Engineer: How does a small helical protein grip a surface where greasy side chains sit among charged ones, spread over strands and loops? That is the problem posed by flagellar protein FlbD from Nocardioidaceae.

The target sequence, possibly a single domain, is: MILLTRLSGSPFVLNSDLIERIDSAPDTIVTLVDGSKYVVSEDMRDVVDAVRRHRAEVIALSEAVQIAAEAVHAPPPPPARERPSLSVVTPDEHRSEVNR

The starting minibinder, 78 residues long, is: GGPERDARAARTLRGMIALAESMLREMPSRPIESLLLLAQVYLEMLQDGDSPRVMARLPRLVRFVGEVYADFERARRQ

Here is the predicted structure of the unmutated complex.
């Protein structure tokens, strides 16, 4: 999903995988595969850069998720001297006037 | 002032819409479709009270309509 701005100034989010073509004439027109059209305030280059940035972010996140999934399935190391420290559960401070 | 300028811009944009629709009926093309869409968007913005944004952009659209019409006439005469 990429954030774009209508020519009127209102923001919207678009699934960039659905973009069929981008035209500049003289404003930027984004055409989706279903024929829907959006006139946006961003220049054509800015839209292309946003699509590229989103693609890079998706690739990086997908790699990070795969690494985490493989770590979960790895056998745990044997505990050597792991002692859980005592944890003090500190709930949110209750604003009630319980102090009497 | 402002109300008279807005009224003139609206008439120009409606004229562009009518021209684009006429050209599309005779010989469709992507530049004519773009003109129609842009003129409709500009008219909507003007009706929503965004006159400064429309006025800043309108000269470029007027130039574009001239280019689209010249290309249409050239293609039609062939």
């Amino acid at each position: 999903m990429i954030l774009l701005t209508r020519l009127s100034g209102s923001p919207f989010v678009l699934n960039s995988d659905l973009i069929e073509r981008i035209d500049s004439a003289p404003d930027t027109i984004v055409t989706l595969v279903d024929g829907s059209k959006y006139v946006v305030s961003e220049d054509m280059r800015d839209v292309v850069d946003a699509v590229r940035r989103h693609r890079a972010e998706v690739i990086a996140l997908s790699e990070a998720v795969q690494i985490a999934a493989e770590a979960v399935h790895a056998p745990p190391p044997p505990p050597a001297r792991e002692r859980p420290s005592l944890s003090v559960v500190t709930p949110d401070e209750h604003r009630s006037e319980v102090n009497r | 002032g402002g109300p008279e300028r807005d009224a003139r811009a609206a008439r120009t944009l409606r004229g562009m819409i009518a021209l684009a629709e006429s050209m599309l009926r005779e010989m469709p093309s992507r530049p004519i479709e773009s003109l129609l869409l842009l003129a409709q968007v500009y008219l909507e913005m003007l009706q929503d009270g965004d006159s400064p944004r429309v006025m800043a952009r309108l000269p470029r659209l007027v130039r574009f309509v001239g280019e689209v019409y010249a290309d249409f006439e050239r293609a039609r005469r062939q």

Analyst: Every structure here is computed, and every effect on binding is inferred from those models, not measured. Each trial modifies the best design so far, called the reference, and is compared with it.

Engineer: What does R60I do in helix 3?

Analyst: Predicted binding is weaker. Neither design docks in a reliable position, so the comparison is uncertain and no contact explains it. Arg60 stays.

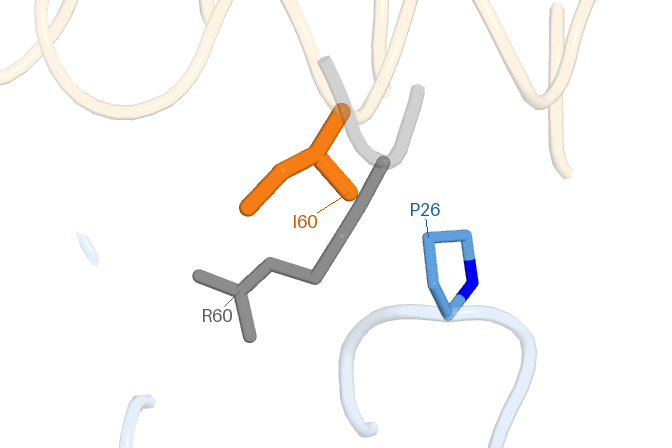
R60I near target Pro26, with the old side chain gray, the new one orange and the target residue blue. Here and below, any dashes link polar atoms that lie close in one sampled model; the text follows the consensus of the predictions, so the two can differ.

Engineer: And S34H, in helix 2?

Analyst: It is expected to enhance affinity greatly, and this design becomes the reference. With serine, the binder has no settled placement, whereas His34 rests against target Asp23 and Ile29. A ring that is both flat and polar plausibly suits this boundary between an acid and a hydrophobic side chain.

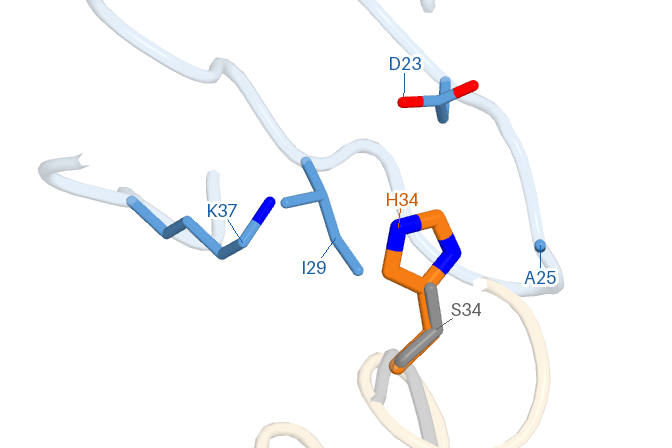
S34H with target Asp23, Ala25, Ile29 and Lys37.

Engineer: What about shortening an acid in the same helix, with E44D?

Analyst: That is predicted to be neutral. Neither acid keeps a contact with the target, so the length probably matters little. The reference stands.

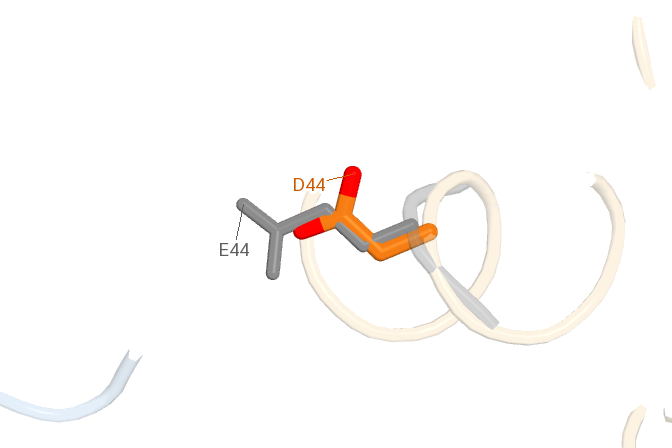
E44D, with no target residue close enough to draw.

Engineer: How does L38S fare, a turn along from His34?

Analyst: Predicted binding is far weaker, so leucine stays. Binder Leu38 nestles among target Pro26, Asp27, Ile29 and Val39, and with serine the docking becomes uncertain. A small hydroxyl side chain presumably cannot cover this largely nonpolar patch.

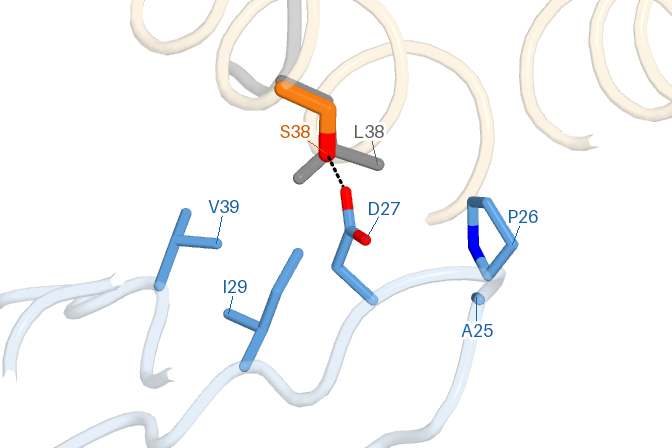
L38S with target Ala25, Pro26, Asp27, Ile29 and Val39.

Engineer: And its neighbor, with L37F?

Analyst: This substitution is predicted to be strongly deleterious and is dropped. Binder Leu37 lies against target Ile29, Lys37 and Val39, but the phenylalanine version finds no dependable binding position. Both residues are hydrophobic, which suggests that the rigid, bulkier ring fits these strands poorly.

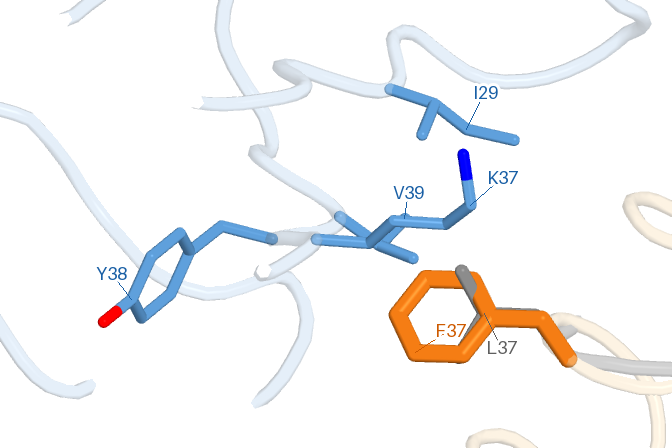
L37F with target Ile29, Lys37, Tyr38 and Val39.

Engineer: What happens with Y69R, in helix 3?

Analyst: Predicted binding is stronger, and Arg69 joins the reference. Neither residue holds a contact with the target. Elsewhere, binder Arg53 gains a hydrogen bond to the backbone of target Ser8, while binder Arg60 loses a salt bridge to target Asp27. Any benefit seems indirect, and these contacts leave its cause unclear.

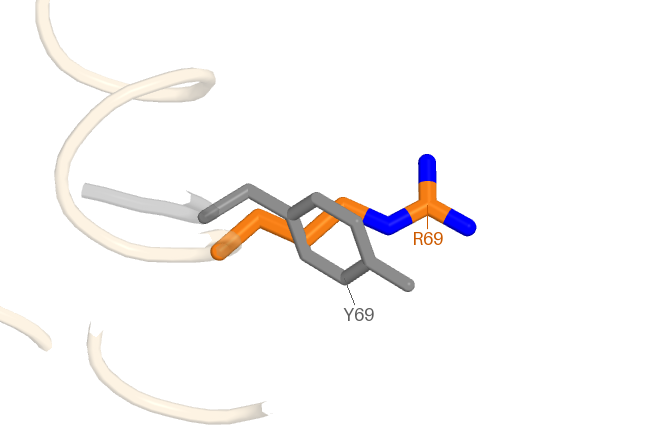
Y69R, with no target residue within drawing range.

Engineer: What if position 34 changes again, with H34V?

Analyst: That is expected to reduce affinity sharply, so His34 remains. Valine touches target Lys37 instead of Asp23 and Ile29. Binder Arg53 also loses its bond to Ser8, and binder Phe64 leaves target Ala25. Both serine and valine may lack the reach of the histidine ring.

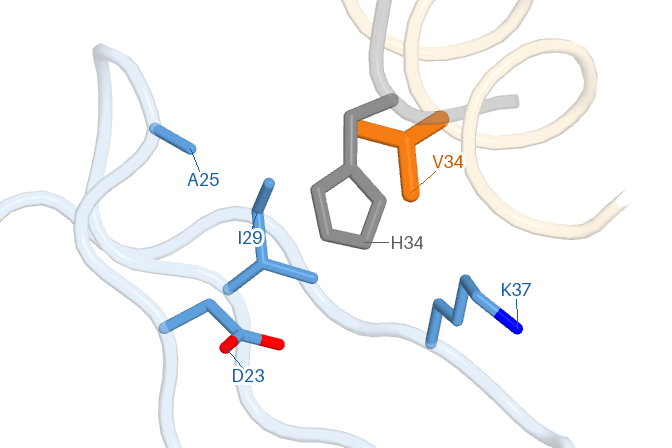
H34V with target Asp23, Ala25, Ile29 and Lys37.

Engineer: How about P31E+L35A, both in helix 2?

Analyst: The pair is predicted to be beneficial, and both carry forward. Neither position steadily touches the target, before or after. However, binder His34 now leans on target Lys37 and hydrogen-bonds to it, and binder Val41 reaches target Val39. The helix may settle differently, but neither substitution can be credited alone.

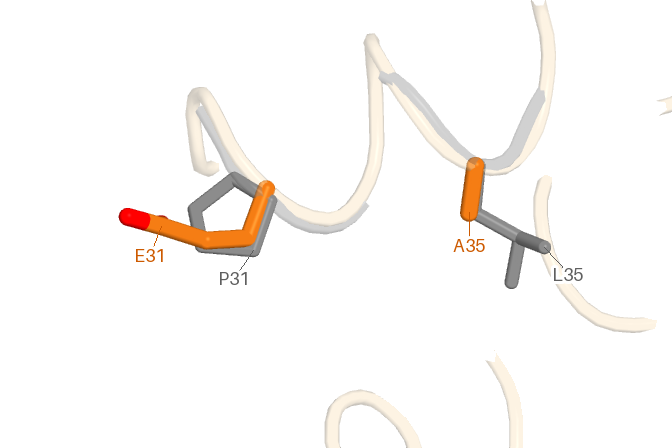
P31E+L35A, with no target residue near enough to show.

Engineer: What does L61F do in helix 3?

Analyst: It is expected to reduce affinity, and Leu61 is kept. Leucine only grazes target Pro26, whereas phenylalanine presses against it. The contacts do not explain the loss, but they show that added packing need not improve a prediction.

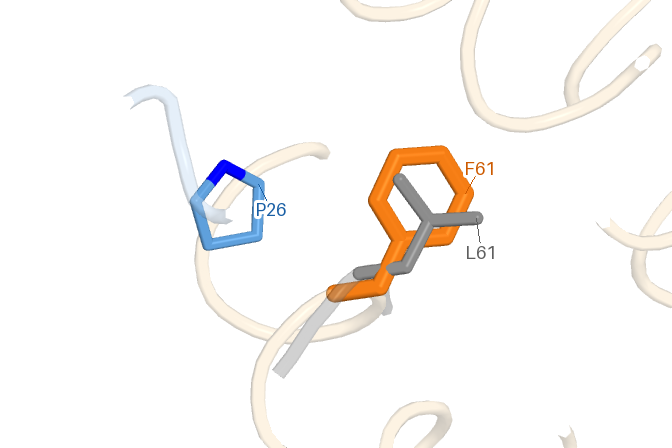
L61F beside target Pro26.

Engineer: And R53V+F64Y, in that same helix?

Analyst: Predicted binding is about the same, so neither is adopted. In the reference, binder Arg53 now hydrogen-bonds to the backbone of target Leu7, a residue that valine merely brushes. Tyr64 covers target Ala25 and Pro26 as phenylalanine does. Binder Val41 loses contact with Leu7 and Val39, at no evident net cost.

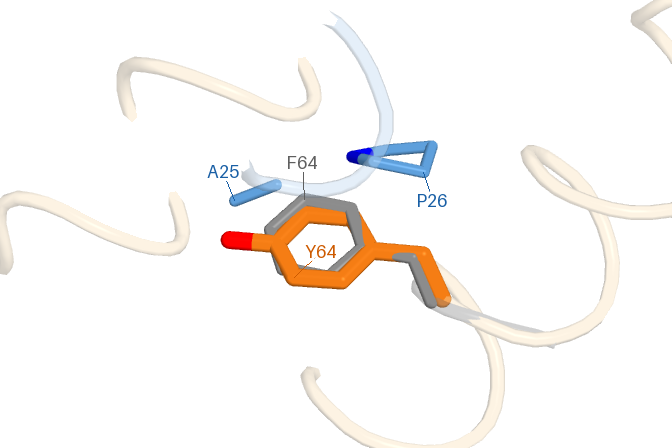
F64Y with target Ala25 and Pro26.

Engineer: What comes of E33D, in helix 2?

Analyst: Affinity is expected to hold steady, and Glu33 stays. Its glancing contact with target Lys37 disappears with the shorter aspartate, suggesting that it contributes little.

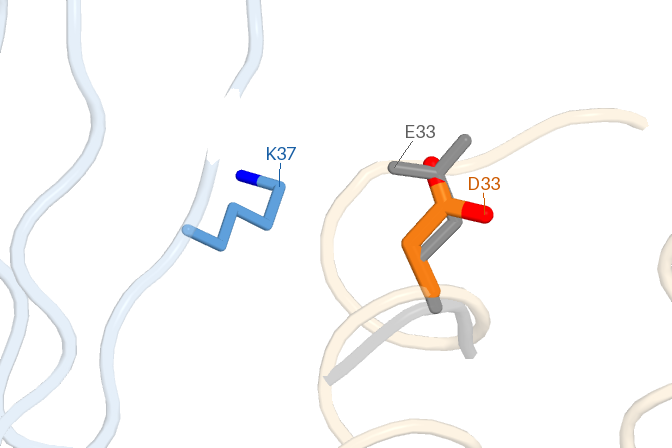
E33D near target Lys37.

Engineer: What about L38K+Y42H, further along that helix?

Analyst: Together they are predicted to be severely deleterious, and both are discarded. In the reference, Leu38 covers the patch around target Ile29, while Tyr42 lies against target Leu7 and Asp27 and hydrogen-bonds to that acid. The variant has no trustworthy placement. Burying a lysine charge could be costly, though this trial cannot separate the two effects.

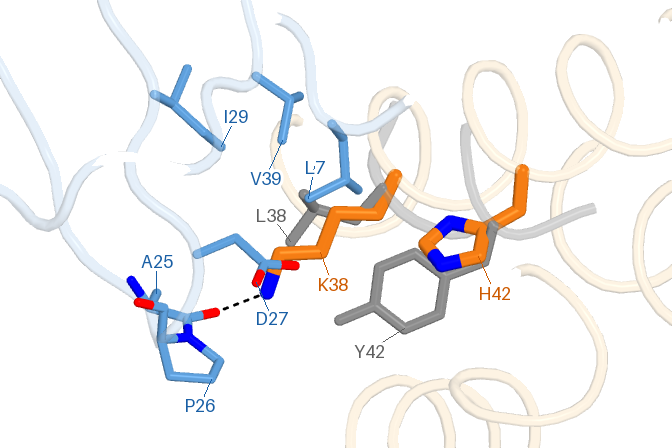
L38K+Y42H with target Leu7, Ala25, Pro26, Asp27, Ile29 and Val39.

Engineer: And Y42M by itself?

Analyst: Predicted binding is much weaker, so Tyr42 is retained. Methionine only skims target Leu7 and Asp27 and has no hydroxyl to offer the acid. The binder also loses the hydrogen bonds from His34 to Lys37 and from Arg53 to Leu7, along with the contact of Val41 with Val39. Binder Arg60 regains its salt bridge to Asp27 without making up the difference. Tyrosine probably suits this spot by supplying packing and a hydrogen bond together.

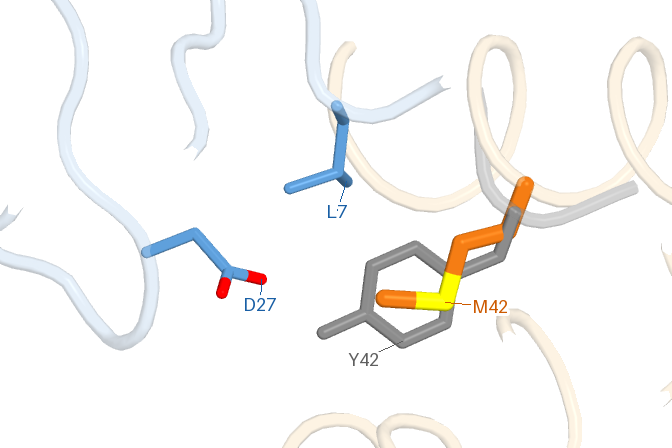
Y42M with target Leu7 and Asp27.

Engineer: What does reversing a charge in helix 3 do, with R53E?

Analyst: It is predicted to be neutral, leaving the reference unchanged. Glutamate gives up arginine's hydrogen bond to the target Leu7 backbone and makes no lasting contact. As the trial containing R53V also suggests, that bond appears dispensable.

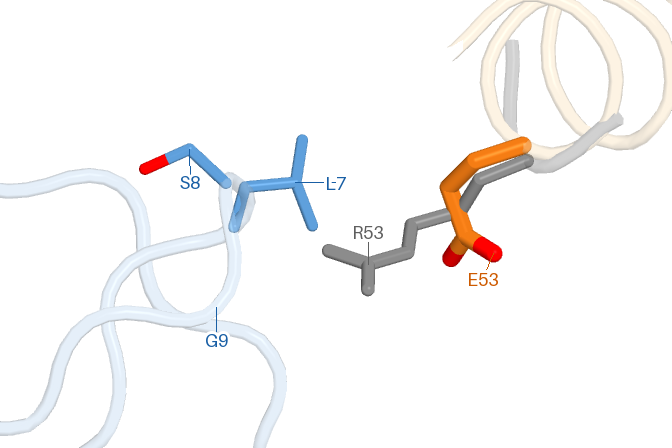
R53E with target Leu7, Ser8 and Gly9.

Engineer: How does F64Y behave alone?

Analyst: Predicted binding hardly moves, and Phe64 stays. Either ring rests on target Ala25 and Pro26, so the added hydroxyl seems neither to help nor to interfere.

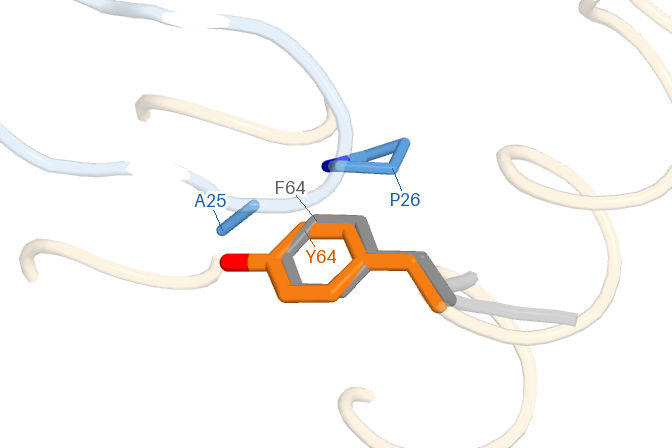
F64Y beside target Ala25 and Pro26.

Engineer: And S22R+Q47R, in helices 1 and 2?

Analyst: The pair is expected to leave affinity essentially unchanged and is not kept. Neither position engages the target consistently in either version, so the new charges apparently find no partner.

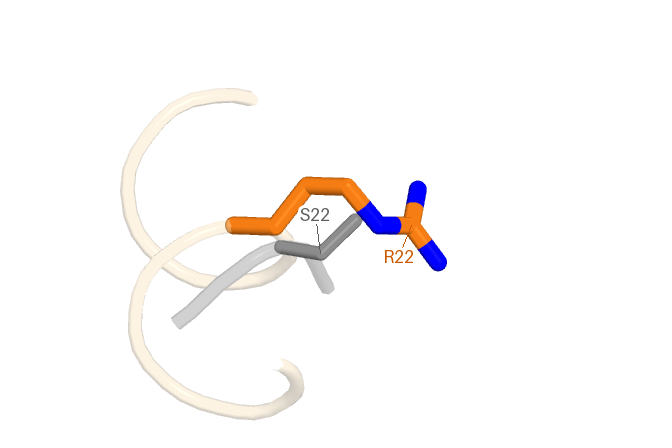
S22R, with no target residue close enough to appear.

Engineer: Which design comes out best overall?

Analyst: The one carrying P31E+S34H+L35A+Y69R. Its predicted binding is far stronger than that of the starting design, and its interface is modelled with confidence.

Its sequence is: GGPERDARAARTLRGMIALAESMLREMPSREIEHALLLAQVYLEMLQDGDSPRVMARLPRLVRFVGEVRADFERARRQ

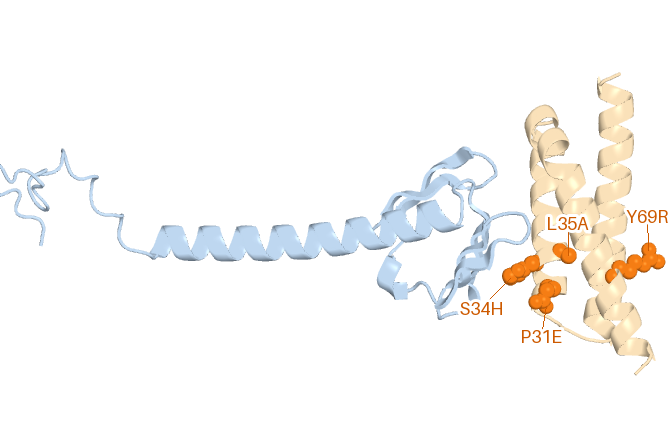
The whole final complex, with the target pale blue, the binder pale orange and side chains that differ from the start as orange spheres.

Engineer: So what does this target want from a binder?

Analyst: The predictions favor an interface built on binder helix 2. Position 34 does best with histidine, which spans target Asp23, Ile29 and Lys37. Leucines at 37 and 38 cover the hydrophobic strand surface around target Ile29 and Val39. Tyrosine at 42 reaches target Leu7 while hydrogen-bonding to Asp27.

Around that core, either phenylalanine or tyrosine at 64 covers target Ala25 and Pro26, and binder Arg60 bonds to the Pro26 backbone. Binder Val41 and Met45 meet target Leu7, and binder Arg57 forms a salt bridge with Asp27, though no trial varies those three. Away from the contacts, the predictions favor Arg69 and the pairing of Glu31 with Ala35, for uncertain reasons.

They disfavor serine or valine at 34, phenylalanine at 37 or 61, serine at 38, methionine at 42, and Lys38 combined with His42. Matching each core side chain's shape and polarity to its patch appears to count for more than adding bulk or collecting contacts at the rim.